# Reviewing nanobody replacements against a NusA N-terminal domain

The site on this target, a NusA N-terminal domain-containing protein from Bacillota, posed a problem of mixed chemistry. Its helical face ran from acidic glutamates, past small alanines, to basic lysine and arginine side chains, beside a largely nonpolar loop ending in tryptophan. A binder had to cover the greasy parts without leaving nearby polar groups unpaired.

All structures here were predicted, and every verdict on binding was computed from their interfaces rather than measured.

Target sequence: MTKEFRVILDALHVLEHDKGISRDVIVEAIEAALVSAYKRNFNQAQNVRVELNLENGSIRVFARKDVVDQVFDSRLEISLDEAHKLNPVYKTGDVVELEVTPKDFGRIAAQTAKRPTVVAPNW

Starting nanobody: QVQLAESGGGLVQAGGSLRLSCAASGRDFDVIAMGWFRQAPGKERDFVAGILVARGTTYYADSVKGRFTITRDNYKNTLYLQMDSLKPEDTAVYYCKGFVIGVEDLEISEVWGQGTLVTVSS

Modelled complex:
Amino acid sequence: MTKEFRVILDALHVLEHDKGISRDVIVEAIEAALVSAYKRNFNQAQNVRVELNLENGSIRVFARKDVVDQVFDSRLEISLDEAHKLNPVYKTGDVVELEVTPKDFGRIAAQTAKRPTVVAPNW
Amino acid sequence: QVQLAESGGGLVQAGGSLRLSCAASGRDFDVIAMGWFRQAPGKERDFVAGILVARGTTYYADSVKGRFTITRDNYKNTLYLQMDSLKPEDTAVYYCKGFVIGVEDLEISEVWGQGTLVTVSS
Repeated sequence: MTKEFRVILDALHVLEHDKGISRDVIVEAIEAALVSAYKRNFNQAQNVRVELNLENGSIRVFARKDVVDQVFDSRLEISLDEAHKLNPVYKTGDVVELEVTPKDFGRIAAQTAKRPTVVAPNW
Repeated sequence: QVQLAESGGGLVQAGGSLRLSCAASGRDFDVIAMGWFRQAPGKERDFVAGILVARGTTYYADSVKGRFTITRDNYKNTLYLQMDSLKPEDTAVYYCKGFVIGVEDLEISEVWGQGTLVTVSS
């Protein structure tokens, strides 16, 4: 388990312990903060999600792209021909996820995970 | 900056169905979780159902399990609550709640809609 992931686990524990918010909500909140950090640091209009895997300590970023016949914005769209190279079952209208995890994301994620604050009660 | 607008409330007979909608609008925010709460006259606001946006995990109060279904349309940024087998005790003002994160300041906060009235008659 990396030092960066340890920082993320510590931040999760603090939020969970101090506020009594469920682990699942806190994980979603940290993942959302990491999405914001990804967008800010890479200044991209990509539609991304971040996956924290608490069991193996991985942090992964996925770009979601719509499968289309003609690509107008490669940040949000992928051609049917390119999608078929990944998996032949894709059809126009499907959504493809492509891993785009930056090399330095672990460090950025650790720094970002310390910043979220809760100004409102939980569920 | 972020606004939630509920719709779909009304008067319905016991055993009937309604579908509530909650549209999220605004800029410089990401939605991390959404949910429905309700407040009957003279009572506190109670949790009804919630959904985590990224993972899609849903949660339900025991009193509505099997009767209510929460869903979300990511393209329209709209939350739904399908309410089936309605009972008079479901009568309440239903509120949409969002947990959001500011894109610039990373502040996690809640936002509430103004509510929509659901009346279930005997």

Numbering runs sequentially along each chain, without an antibody scheme. The starting nanobody could not be confidently placed on the target. Each mutant was built on, and compared with, the best design up to that point, called the incumbent.

## Ala54→Ser and Ile108→Ser

With Ala54→Ser and Ile108→Ser swapped in, the nanobody ended up a far stronger predicted binder. A defined pose emerged, in which Ser54 in CDR2 packed against the target's Glu28 and hydrogen-bonded to Glu31. Ser108 in CDR3 hydrogen-bonded to the target backbone at Thr117 and Val119. The new hydroxyls plausibly anchored separate parts of the site, though their shares of the gain were unresolved. This mutant became the incumbent.

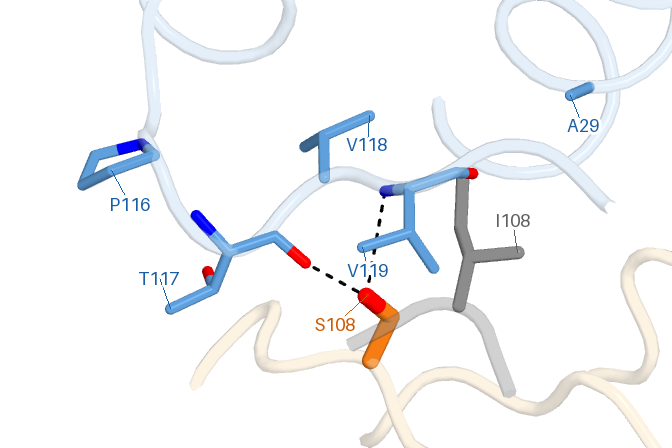
Ile108→Ser is shown near target residues Thr117 to Val119, with the old side chain gray, the new one orange and the target's residues blue. Only one of the repeated predictions is pictured each time, with dashes for its possible hydrogen bonds; the description keeps to bonds found in a majority of the models.

## Ile32→Pro and Thr57→Ser

Predicted affinity for the Ile32→Pro, Thr57→Ser mutant fell sharply, and no reliable pose remained. Ile32 in CDR1 had covered the target's Ala29 and Ala32, while Thr57 in CDR2 had hydrogen-bonded to its Glu28. Proline may have distorted CDR1, but this pair alone could not assign the blame.

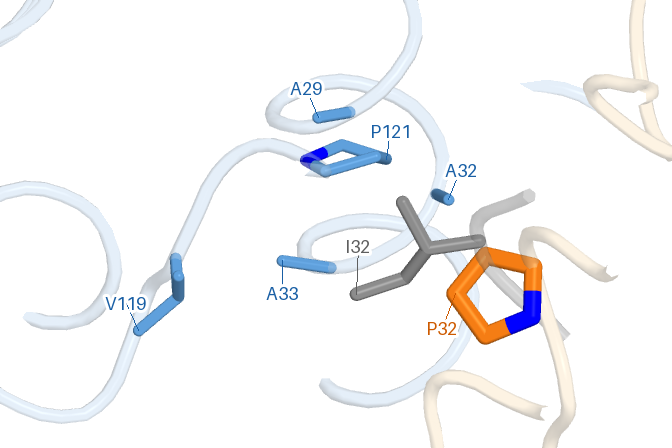
Ile32→Pro is shown with target Ala29, Ala32, Ala33, Val119 and Pro121.

## Leu52→His

Leu52→His merited a look because it impaired predicted binding. In CDR2, histidine kept leucine's packing on the target's Val25, Glu28 and Pro121, and added packing and a hydrogen bond with Trp123. Elsewhere, binder Ile32 reached target Pro121, but Ile101 left target Ser36 and Ser108 lost its bond to target Val119. A rigid, polar ring perhaps suited this mostly nonpolar patch poorly and shifted the binder.

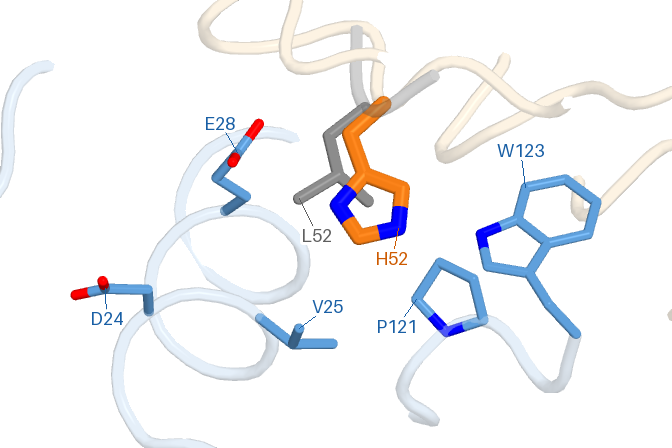
Leu52→His is shown with target Val25, Glu28, Pro121 and Trp123.

## Ser108→Tyr

Swapping in Ser108→Tyr left a much weaker binder in the model. Tyrosine packed on the target's Val119 but gave up serine's hydrogen bonds to the backbone, probably because its hydroxyl sat too far out. Despite some gains elsewhere, binder Asp30, Phe37 and Leu52 lost their packing on target Lys39, Trp123 and Pro121, respectively.

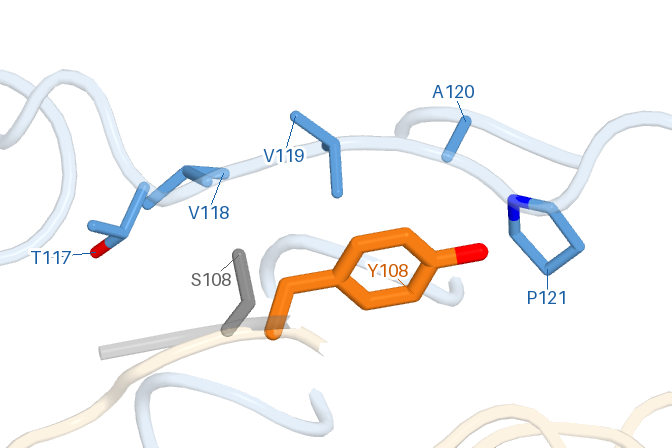
Ser108→Tyr is shown beside the target stretch from Thr117 to Pro121.

## Leu106→Phe

Computed affinity for the Leu106→Phe mutant dropped steeply, and the pose became uncertain. This CDR3 leucine had nestled among the target's Ser36, Ala37, Arg40 and Arg115, with its backbone hydrogen-bonded to Arg115 and Thr117. Phenylalanine is also hydrophobic, so its larger, flatter shape was the likely difficulty.

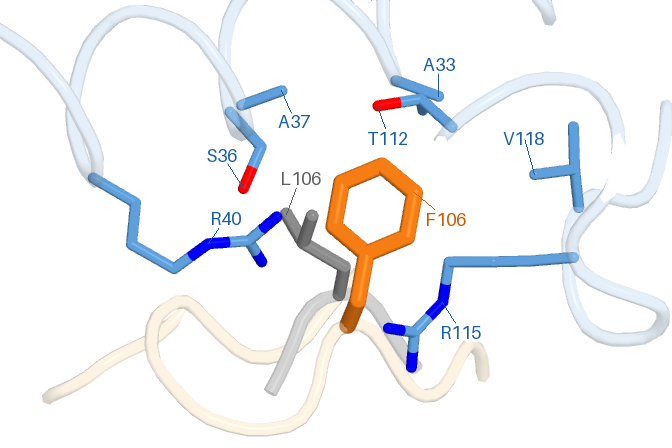
Leu106→Phe is shown among target Ser36, Ala37, Arg40 and Arg115.

## Val103→Asp and Leu106→Asp

Val103→Asp with Leu106→Asp deserved attention for greatly impairing modelled binding. Val103 in CDR3 had packed on the target's Lys39 and Arg40, whereas Asp103 only grazed Arg40 and Arg115. Asp106 kept no consistent contact, and binder Glu104 lost its backbone bond to target Arg40. Although acids might seem suited to a basic patch, these long target side chains apparently served as surfaces for nonpolar packing.

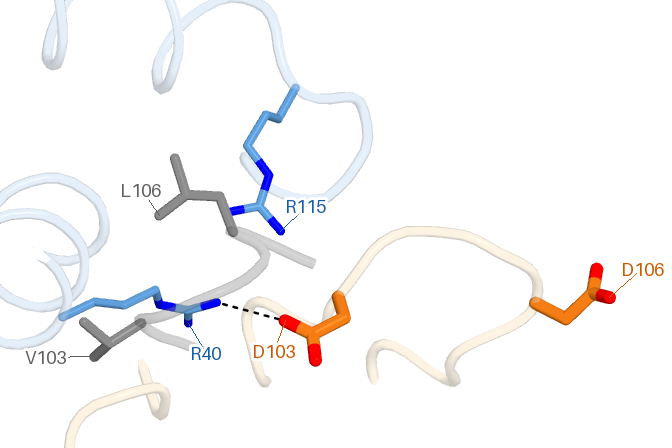
Val103→Asp and Leu106→Asp are shown near target Arg40 and Arg115, with the old binder laid onto the new pose.

## Ser54→Ala and Ser108→Val

With Ser54→Ala and Ser108→Val in place, the nanobody was predicted to bind far more weakly. The replacements removed the hydroxyls that had engaged the target's Glu31 and its backbone at Thr117 and Val119. As in the starting design, which was also nonpolar at both positions, no dependable pose was found.

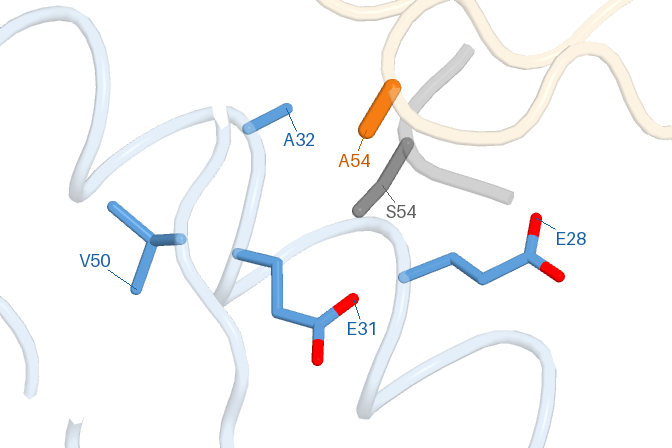
Ser54→Ala is shown with target Glu28, Glu31, Ala32 and Val50.

## Val103→Gln

Expected affinity for the Val103→Gln mutant went down. Glutamine hydrogen-bonded to the target's Gln44 but gave up valine's packing on Lys39 and Arg40, while binder Asp30 gained contact with target Ser36. The new polar contact seemingly did not repay the lost nonpolar cover.

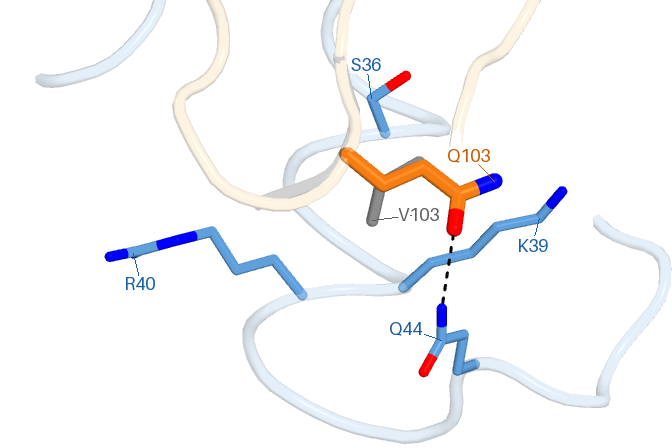
Val103→Gln is shown with target Ser36, Lys39, Arg40 and Gln44.

## Glu104→Pro

Glu104→Pro was notable for severely impairing predicted binding. This CDR3 position kept its backbone hydrogen bond to the target's Arg40, but nearby Leu106 lost its own to target Arg115. Proline may have strained the loop or removed a useful charge, though the contacts alone hardly explained so large a fall.

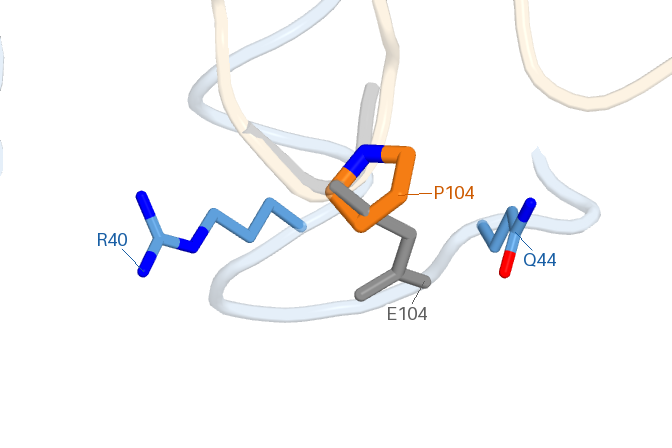
Glu104→Pro is shown near target Arg40 and Gln44.

## Ile101→Val

Swapping in Ile101→Val produced a far weaker predicted binder with no settled pose. Ile101 in CDR3 had rested on the target's Ala33 and Ser36. Valine is only one carbon smaller, which suggested that full reach mattered against such short target side chains.

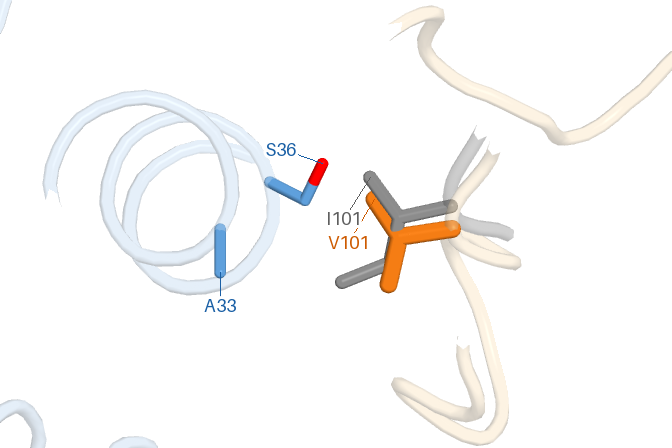
Ile101→Val is shown with target Ala33 and Ser36.

## Ser108→Val

Predicted affinity for the Ser108→Val mutant declined sharply, even with Ser54 retained. Like tyrosine, valine packed on the target's Val119 without hydrogen-bonding to the backbone. Binder Ser54 also lost its packing on target Glu28, as did Leu106 on target Ala37 and Arg40. This isolated position 108 as important, most likely for its small hydrogen-bonding side chain.

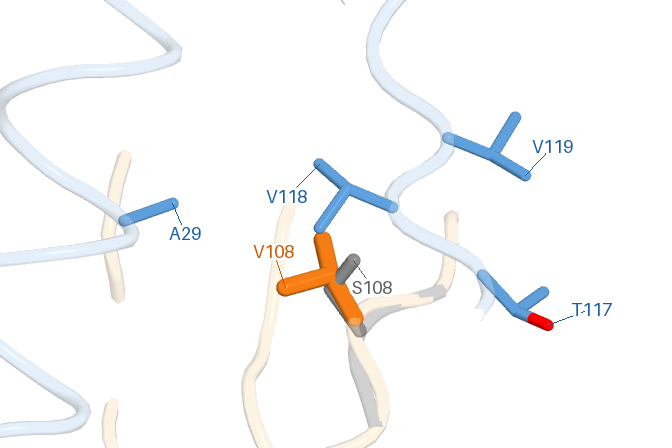
Ser108→Val is shown near target Thr117 to Val119, with the old binder laid onto the new pose.

## Asp28→Gly and Glu107→Tyr

Asp28→Gly with Glu107→Tyr was worth examining because it greatly impaired computed binding. In CDR1, glycine lost aspartate's hydrogen bond to the target's Gln44. In CDR3, tyrosine packed on target Thr117 as glutamate had. Binder Asp30, Leu52 and Ile101 also lost contacts. Removing acids near the basic patch may have hurt, but neither replacement was tested alone.

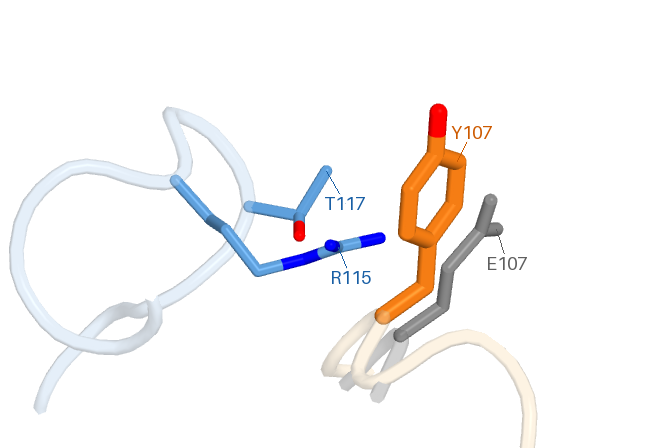
Glu107→Tyr is shown with target Arg115 and Thr117.

## Thr57→Ser

With only Thr57→Ser swapped in, the nanobody became a stronger predicted binder. Serine kept threonine's hydrogen bond to the target's Glu28, so the contacts did not explain the gain. The result did point to Ile32→Pro as the likely liability in the earlier pair. This mutant became the incumbent.

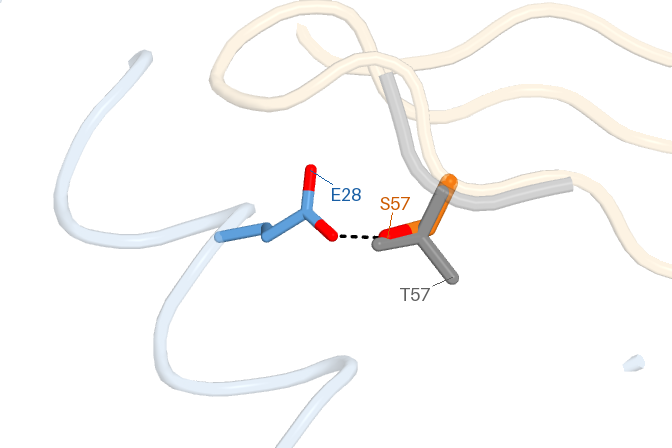
Thr57→Ser is shown beside target Glu28.

## Leu52→Met

Modelled affinity for the Leu52→Met mutant went up. Methionine retained packing on the target's Val25, Glu28 and Pro121 and extended it to Ala29 and Trp123. Binder Phe99 gained target Ala120, while binder Ala33 lost target Trp123. Histidine had also reached that tryptophan, so methionine's advantage plausibly lay in being flexible and nonpolar. This replacement was carried forward.

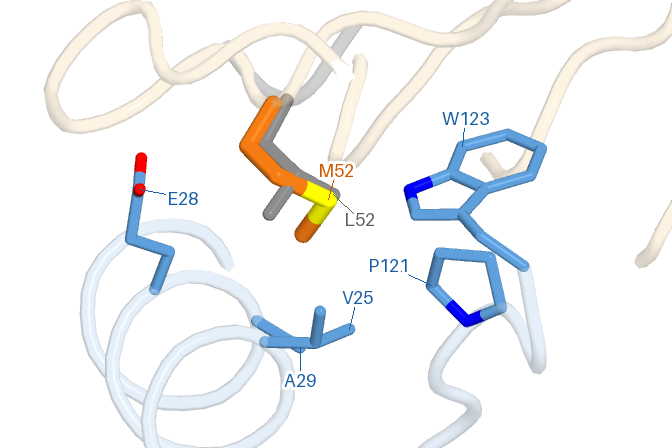
Leu52→Met is shown with target Val25, Glu28, Ala29, Pro121 and Trp123.

## Ile32→Tyr and Arg55→Pro

Ile32→Tyr with Arg55→Pro merited a look because it badly impaired predicted binding, leaving no credible pose. Tyrosine put a bulky ring where isoleucine had met the target's Ala29 and Ala32. Arg55 in CDR2 had formed a salt bridge with target Glu31, a hydrogen bond to the backbone of target Leu52, and a bond from its own backbone to target Glu28. Proline has neither the charge nor the backbone NH, but either replacement could have caused the loss.

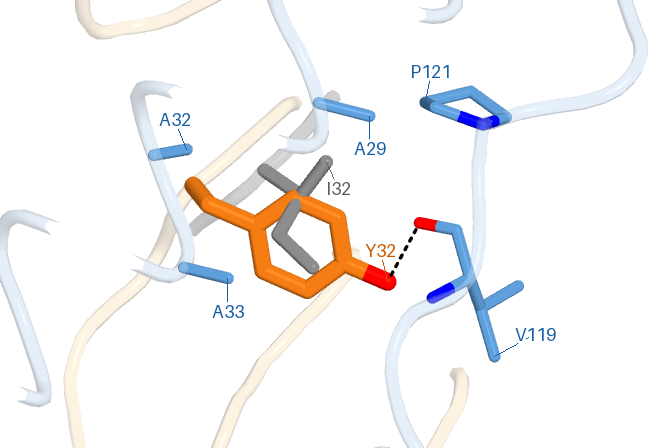
Ile32→Tyr is shown with target Ala29, Ala32, Ala33, Val119 and Pro121.

## The resulting design

The best design combined Leu52→Met, Ala54→Ser, Thr57→Ser and Ile108→Ser. It had a confidently modelled interface and was predicted to bind far better than the start.

Final nanobody: QVQLAESGGGLVQAGGSLRLSCAASGRDFDVIAMGWFRQAPGKERDFVAGIMVSRGSTYYADSVKGRFTITRDNYKNTLYLQMDSLKPEDTAVYYCKGFVIGVEDLESSEVWGQGTLVTVSS

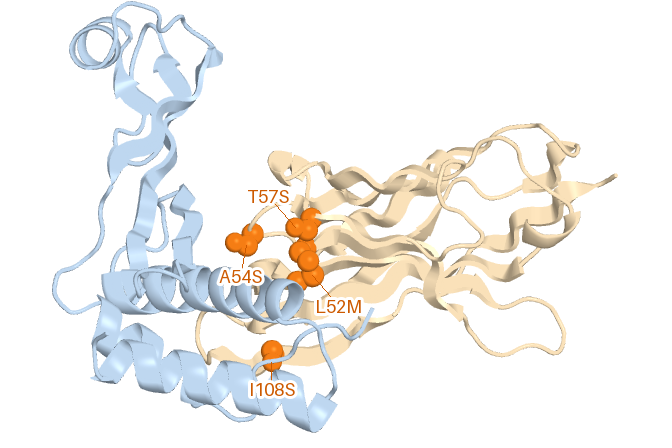
The whole final complex is shown with the target pale blue, the binder pale orange and the side chains that differ from the start as orange spheres.

## What this target wanted

The predictions favored a small hydroxyl at binder position 108, facing the target backbone at Thr117 and Val119. Binder Ser54, Arg55 and Ser57 supplied polar partners for the target's Glu28 and Glu31. Binder Asp30 and Glu107 formed salt bridges with target Lys39 and Arg115 in the final model, although neither was varied alone.

Elsewhere the models preferred well-fitted aliphatic side chains: binder Ile32 and Ile101 over the small helical residues, and Val103 and Leu106 against the basic patch. Flexible Met52 suited the surface between target Val25 and Trp123, and binder Phe37, Phe47, Tyr59 and Phe99 also packed on that tryptophan.

The predictions argued against aromatics at binder positions 106 and 108, valine at 101 or 108, and trading nonpolar packing for polar groups at 52, 103 or 106. Every mutant that introduced a loop proline also fared much worse, though only Glu104→Pro was tested by itself.